# Tuning a nanobody against a Holliday junction resolvase

The starting design is a 123-residue nanobody set against an Actinomycetes Holliday junction resolvase, an enzyme that cuts four-way DNA junctions. Every structure and binding effect here is a computed prediction, a plausible guess that has not been measured.

Target sequence, possibly a single domain: MGNSAKNKGDRFEREAVTALVELLPEFAVENPMRMLGAGRKDDIGDLSVLPDTAVQVRAKKDMGQAIRSSAEDSVKQAANGRVPYALGMVPILGTRANQVRWLACTALDAWPGGMDPVAEFAIVSKALAWVRDDAGPHGYRPWQRLERVGLLRGPGYPALIAPLEAWTDAYRRMSEADTLLAA

Starting nanobody: QLQLVESGGGLVQPGGSLRLSCEASGFTVSDYSMGWYRQAPGKQRELVAFIQLLDITVYADSVKGRFTISRDNAKNTVYLQMNSLRPEDTAIYYCAKIPGLWPTERTLRKAYWGKGTPVTVSS

Computed backbone of the complex, before any changes:
Amino acid sequence: MGNSAKNKGDRFEREAVTALVELLPEFAVENPMRMLGAGRKDDIGDLSVLPDTAVQVRAKKDMGQAIRSSAEDSVKQAANGRVPYALGMVPILGTRANQVRWLACTALDAWPGGMDPVAEFAIVSKALAWVRDDAGPHGYRPWQRLERVGLLRGPGYPALIAPLEAWTDAYRRMSEADTLLAA
Amino acid sequence: QLQLVESGGGLVQPGGSLRLSCEASGFTVSDYSMGWYRQAPGKQRELVAFIQLLDITVYADSVKGRFTISRDNAKNTVYLQMNSLRPEDTAIYYCAKIPGLWPTERTLRKAYWGKGTPVTVSS
């Protein structure tokens, strides 16, 4: 008899690996996979995909809890793993079955290349509505989604919240800039 | 305007103590990783102490047990308490705002540095 909540979490972790590999194939390790927890005393994240980034996947009905805890826990995991970047991945639940939409939730100091968020929120539901609002097929260009990075403040740990594509685009741009400096 | 202003350096005898201060403006120190680095004449700049976003601290082996990094968020200031000073601690000490949660070659290329405060340990 399987645990339905645990099996759902395991599926989202596999889908998160796939999403990161599809968005950042040139930066992924040779065998991208879910992190197996056995044998380590500290928590270094849920995924083995990007060698310089700790990733926490958090699929919860309470999106506010998922957003804040994924950002905070990924920072701790980055410290344990001695890596400079942290990424909370939160799936938007209750969407179409064909494709998972992902939020990136991270600390200011963990954003690749740095970030000046374009909006600030004290209330989770407003931040979530803002990030999810694509304005439909008439309003937003694809690059506007890459710039839709907000800061969620409140009691406790502040978190950046954005579409996953914004985080991975920043990661690619940072990594490509470093390659040009080395050439 | 980002600014880091170090103070508290000077001349001290072996075994003495100094407390360095780094007052930041233009950003909030509690939102970023901060570090103290030092550079002796003819040597490369090296990490002394690092305080991460959640107050996780890391020290160079040569200073463990003698130096303590801390911050005061109300004053937007990072400190380095240096005890049991030795002549080999003589250097210019720099405060740094370091992007990312861990210092790497990549993150250090984008670090913001103070102008430094000299420390001389001699009898």

Residues are numbered sequentially along each chain, without an antibody scheme. In the binder's CDR1 loop, Asp31, Tyr32 and Ser33 meet target Leu108 and Asp109. In CDR2, Leu53, Leu54 and Ile56 rest on target Val75, Tyr157 and Ala79. CDR3 gathers around target Pro84 and extends arginines toward target Asp52 and Asp178.

Each round mutates the template, the best binder so far.

## Round 1: glutamine 52 to isoleucine, threonine 104 to valine

Gln52 in CDR2 grazes target Val75 and Ala79, while Thr104 in CDR3 rests on target Pro84. The two mutations together: a better predicted binder, and the new template.

The contacts stay the same. Nonpolar side chains may suit these nonpolar neighbors, though neither mutation can be credited alone.

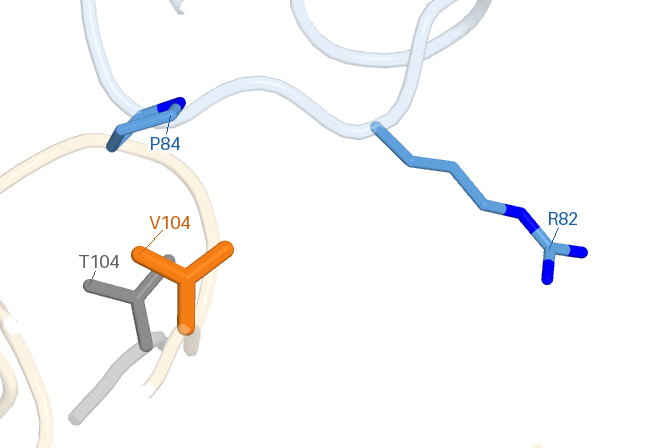
Threonine 104 to valine beside target Arg82 and Pro84, with the old side chain gray, the new one orange and target residues blue. Only one of the repeated predictions is pictured each time, with dashes for its possible hydrogen bonds; the text counts only contacts that most of the models share.

## Round 2: tryptophan 102 to methionine

Trp102 in CDR3 lies against target Arg82 and Val83. The methionine variant's predicted affinity is lower than the template's, so tryptophan stays.

Met102 keeps both partners and adds target Pro84. A flat, rigid ring may fit this loop better than a flexible chain does.

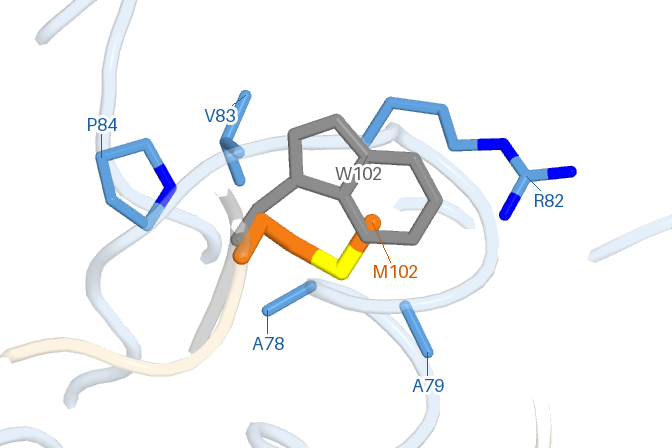
Tryptophan 102 to methionine near target Arg82, Val83 and Pro84.

## Round 3: isoleucine 98 to tyrosine, lysine 110 to glycine

In CDR3, Ile98 skims target Asp109 and Lys110 forms a salt bridge with target Asp178. Were the binder to take on both mutations, the expected result would be weaker binding. The template stands.

Tyr98 gains nothing, Gly110 has no stable contact, and binder Gly100 loses a hydrogen bond to target Asp109. The missing charge or a floppier loop could be responsible.

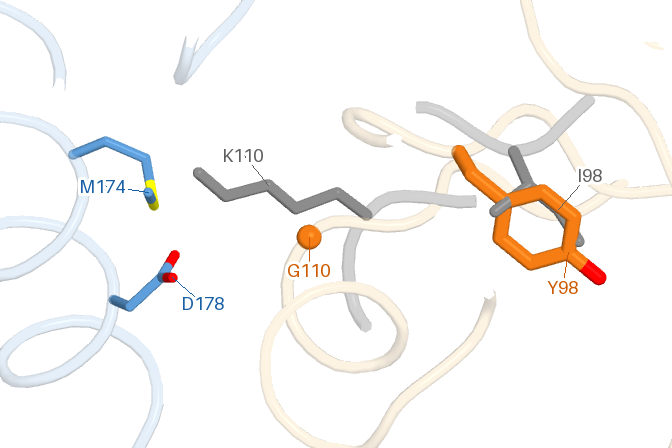
Lysine 110 to glycine and isoleucine 98 to tyrosine, with target Met174 and Asp178.

## Round 4: valine 104 to isoleucine, arginine 106 to tyrosine

Binder Val104 sits on target Pro84. Arg106, also in CDR3, makes salt bridges with target Asp52 and Asp178 and leans on target Met174. Isoleucine and tyrosine here: a far worse predicted binder, which is dropped.

No reliable pose emerges, so there are no new contacts to read. A neutral ring cannot replace arginine's charge between acidic side chains, which is one plausible cause.

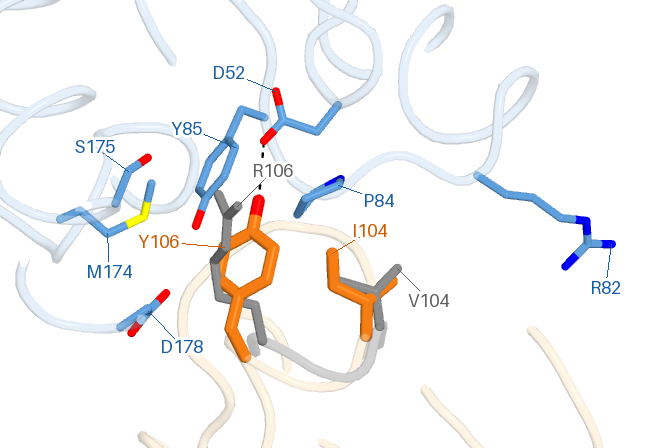
Arginine 106 to tyrosine and valine 104 to isoleucine, with target Asp52, Pro84 and Asp178.

## Round 5: arginine 109 to asparagine

In the template, CDR3's Arg109 only brushes target Asp178. The asparagine variant's computed affinity is far lower, and arginine is kept.

The variant cannot be placed on the target with confidence. So light a contact does not explain this, although losing positive charge near an acidic patch may contribute.

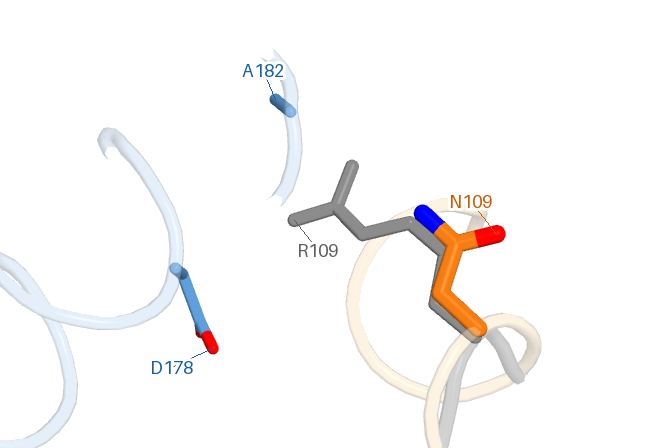
Arginine 109 to asparagine, laid onto the earlier design's pose, near target Asp178 and Ala182.

## Round 6: valine 104 to glutamate, arginine 106 to tyrosine

Binder Val104 again starts on target Pro84, and binder Arg106 between target Asp52 and Asp178. Adopting glutamate and tyrosine would bring a large predicted loss of binding, so neither is kept.

The pose is again uncertain. Tyrosine 106 is shared with round 4, which casts suspicion on it without isolating it.

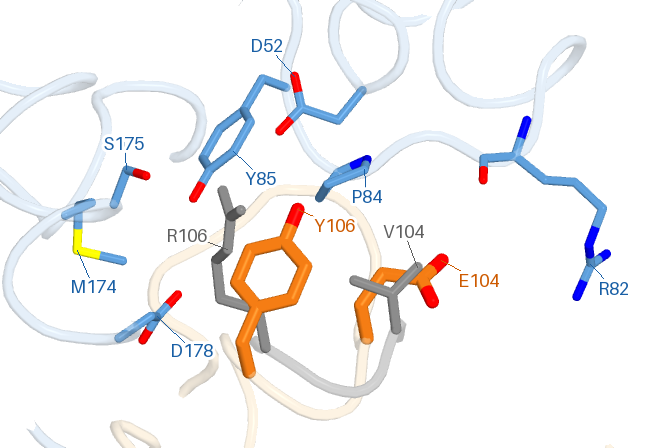
Arginine 106 to tyrosine and valine 104 to glutamate, with target Asp52, Pro84 and Asp178.

## Round 7: leucine 54 to tyrosine

Leu54 in CDR2 nestles against the target's Tyr157 and its helix residues Glu72, Val75 and Lys76. Tyrosine in its place: a worse predicted binder, so leucine remains.

Tyr54 loses target Lys76, while binder Arg106 picks up target Tyr85. Leucine's smaller, branched shape probably follows the helix surface better.

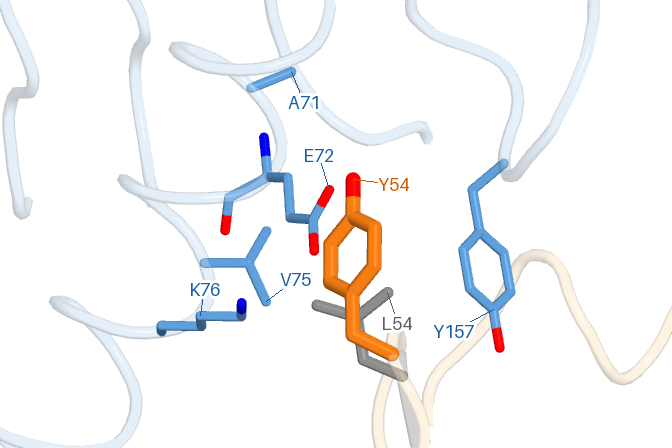
Leucine 54 to tyrosine among target Glu72, Val75, Lys76 and Tyr157.

## Round 8: leucine 101 to valine

Leu101 in CDR3 touches target Val75, Pro84, Ala86 and Ala110, and hydrogen bonds to that proline backbone to backbone. The valine variant's modelled affinity is higher than the template's, and it takes over.

Val101 keeps the bond and now rests on target Val75, Ala78 and Ala79. Binder Trp102 gains a backbone bond with target Val83, though binder Ile56 and Arg106 lose some packing. The shorter side chain may let CDR3 settle closer to the target loop.

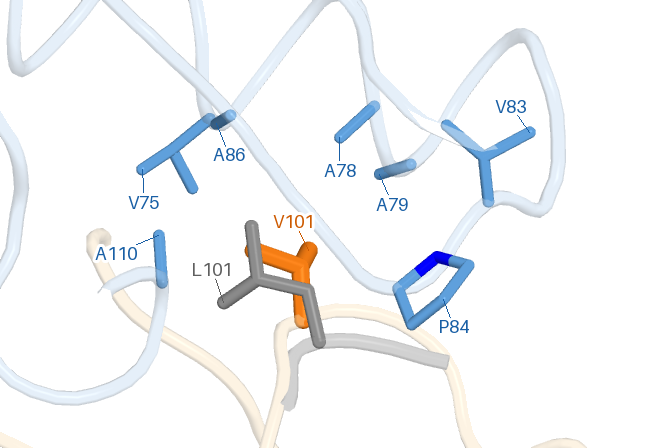
Leucine 101 to valine among target Val75, Ala78, Ala79 and Pro84.

## Round 9: aspartate 31 to glycine, glycine 100 to serine

Asp31 in CDR1 touches target Leu108 and forms a salt bridge with target Arg153. The backbone of CDR3's Gly100 bonds to target Asp109. Were the binder to take both mutations, predicted binding would be about the same. The template is retained.

Gly31 gives up the salt bridge, while Ser100 reaches target Pro84 and keeps the bond to target Asp109's backbone. Gains and losses may cancel.

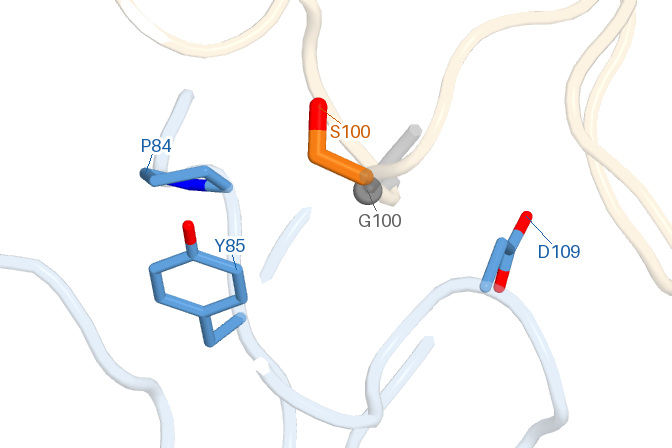
Glycine 100 to serine beside target Pro84, Tyr85 and Asp109.

## Round 10: valine 101 to methionine, lysine 110 to histidine

Binder Val101 lies on target Val75, Ala78 and Ala79, and binder Lys110 pairs with target Asp178. Methionine and histidine here: a much worse predicted binder, which is set aside.

Met101 spreads onto target Pro84, Asp109 and Ala110, and binder Trp102 loses its backbone bond to target Val83. His110 offers a hydrogen bond in place of the salt bridge. Extra bulk, lost charge or both could be the cause.

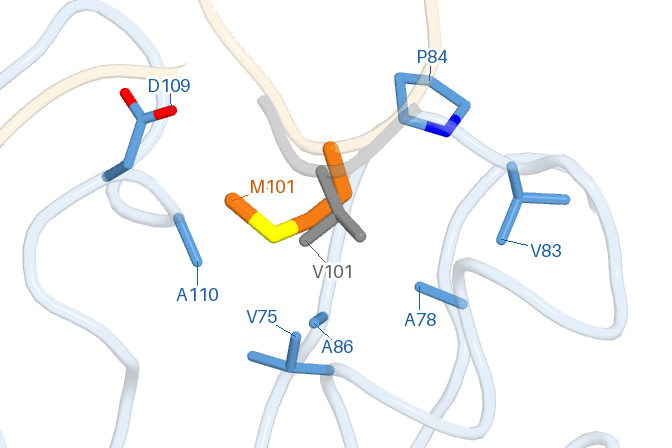
Valine 101 to methionine among target Val75, Pro84, Asp109 and Ala110.

## Round 11: aspartate 31 to arginine, isoleucine 56 to valine

Binder Asp31 pairs with target Arg153, while CDR2's Ile56 just reaches target Lys76. This variant's affinity is predicted to fall below the template's, so it goes no further.

Arg31 still touches target Leu108 but loses the salt bridge, and Val56 has no lasting contact. Binder Tyr32 and Gly100 also loosen their hold on target Asp109. Repulsion between the arginines may play a part.

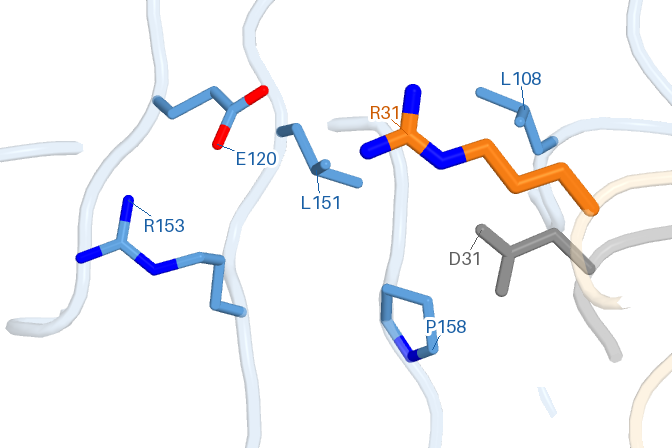
Aspartate 31 to arginine near target Leu108, Glu120 and Arg153.

## Round 12: tryptophan 102 to phenylalanine

Binder Trp102 now covers target Ala79, Arg82 and Val83. Switching to phenylalanine would leave expected binding about unchanged, and tryptophan stays.

Phe102 loses target Ala79 but keeps the other partners and the backbone bond. Read alongside the methionine of round 2, this suggests that having a ring matters more than its size.

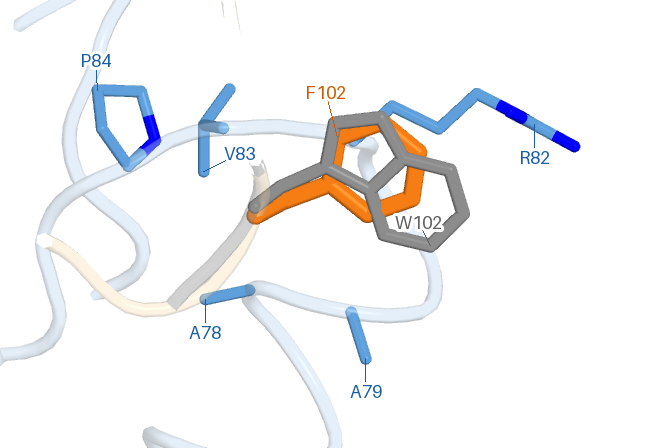
Tryptophan 102 to phenylalanine near target Ala79, Arg82 and Val83.

## Round 13: isoleucine 52 to asparagine, leucine 53 to serine

In CDR2, Ile52 grazes target Val75 and Ala79, and Leu53 rests on target Val75 and Tyr157. Asparagine and serine here: a far better predicted binder, which becomes the template.

Ser53 hydrogen bonds to target Asp109 and Tyr157, and its backbone also bonds to that aspartate. Asn52 makes only light contact. Binder Leu54 and Ile56 gain packing on the target helix, while binder Gly100 and Val101 give up some contacts. Satisfying the target's polar groups probably helps, though the mutations are not tested separately.

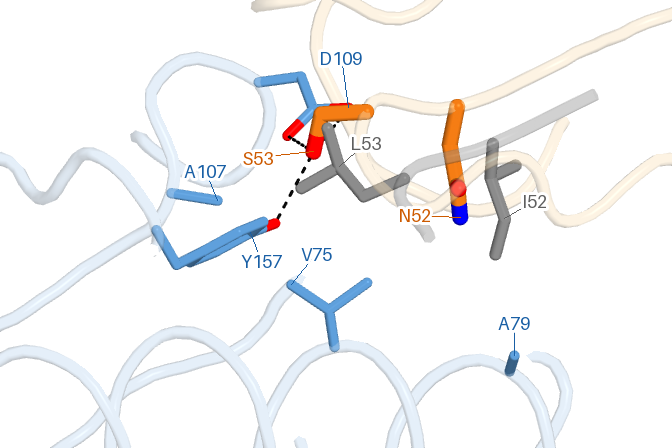
Leucine 53 to serine and isoleucine 52 to asparagine, with target Val75, Asp109 and Tyr157.

## Round 14: aspartate 31 to threonine, serine 53 to glycine

Binder Asp31 pairs with target Arg153, and binder Ser53 bonds to target Asp109 and Tyr157. The variant's computed affinity is lower, so the template holds.

Thr31 retains only target Leu108, and Gly53 only the backbone bond. Since round 9 tolerates losing the salt bridge, the missing serine hydroxyl is the likelier cause.

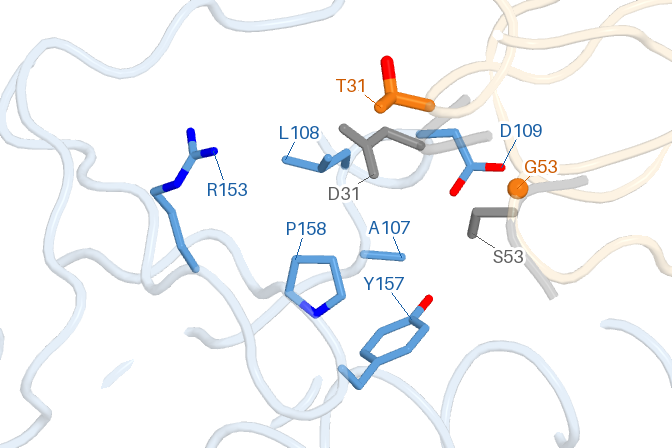
Aspartate 31 to threonine and serine 53 to glycine, with target Asp109, Arg153 and Tyr157.

## Round 15: tyrosine 32 to threonine, glycine 100 to arginine

Tyr32 in CDR1 lies over target Leu108 and Asp109, and binder Gly100 bonds to that aspartate's backbone. Making both mutations would cause a large predicted drop in binding. Neither is carried forward.

No dependable pose is found. Arginine may be too large for this spot, or threonine too small to replace the ring.

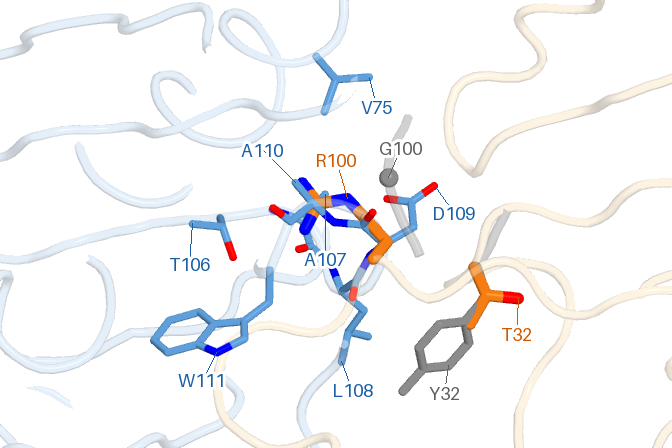
Glycine 100 to arginine and tyrosine 32 to threonine, laid onto the earlier design's pose, near target Leu108 and Asp109.

## Round 16: asparagine 52 to glutamine, valine 101 to leucine

Binder Asn52 skims target Val75 and Asp109, while binder Val101 presses on both and on target Ala110. Lengthening each by a carbon: a far worse predicted binder, which is discarded.

Leu101 regains target Pro84 and Ala86, and Gln52 remains in light contact. Binder Trp102 loses target Ala79, and binder Thr107 loses target Pro84. Crowding at 101 would agree with round 8, but glutamine may share the blame.

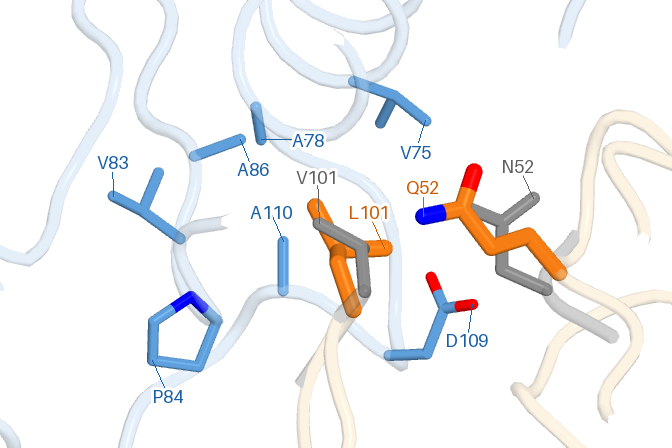
Valine 101 to leucine and asparagine 52 to glutamine, with target Val75, Pro84, Ala86 and Asp109.

## Round 17: valine 104 to glutamate

Binder Val104 rests on target Pro84. The glutamate variant's predicted affinity is about the same as the template's, and valine stays.

Glu104 still touches the proline, and binder Arg109 gains a salt bridge with target Asp178. This tolerance points further toward tyrosine 106 as the problem in round 6, albeit on a different template.

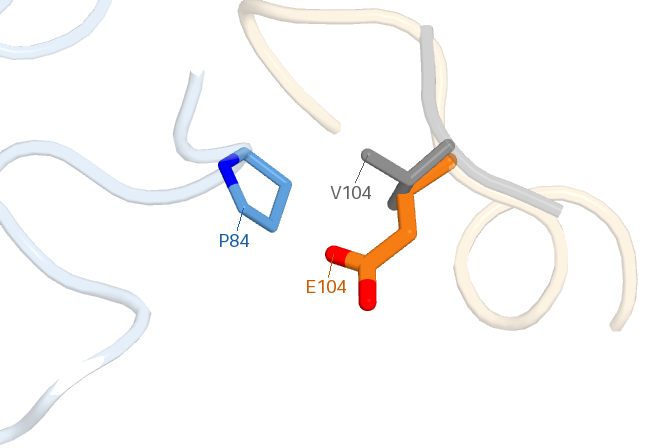
Valine 104 to glutamate beside target Pro84.

## The resulting design

The best design comes from round 13 and is predicted to bind far better than the start, with a confidently modelled interface. It carries glutamine 52 to asparagine, leucine 53 to serine, leucine 101 to valine and threonine 104 to valine.

Final sequence: QLQLVESGGGLVQPGGSLRLSCEASGFTVSDYSMGWYRQAPGKQRELVAFINSLDITVYADSVKGRFTISRDNAKNTVYLQMNSLRPEDTAIYYCAKIPGVWPVERTLRKAYWGKGTPVTVSS

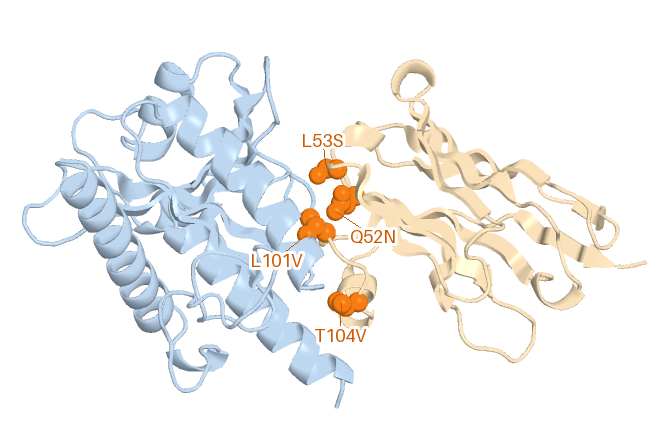
The whole final complex, target pale blue and binder pale orange, with side chains that differ from the start as orange spheres.

## What this target wants

The predictions favor hydrogen bonds around target Asp109, supplied by binder Ser33, Ser53 and the backbone of Gly100, with Tyr32 alongside and asparagine at 52. Along the target's helix and Pro84 loop, they favor nonpolar binder residues that fit closely: leucine at 54, compact valine at 101 and an aromatic ring at 102. Binder position 104 accepts valine or glutamate.

Facing the acidic patch of target Asp52 and Asp178, they favor keeping the binder's positive Arg106, Arg109 and Lys110, although only Arg109 is tested alone. They disfavor removing those charges, tyrosine at 54 and methionine at 102. Paired mutations also caution against arginine at 31 or 100, glycine at 53 and longer side chains at 101.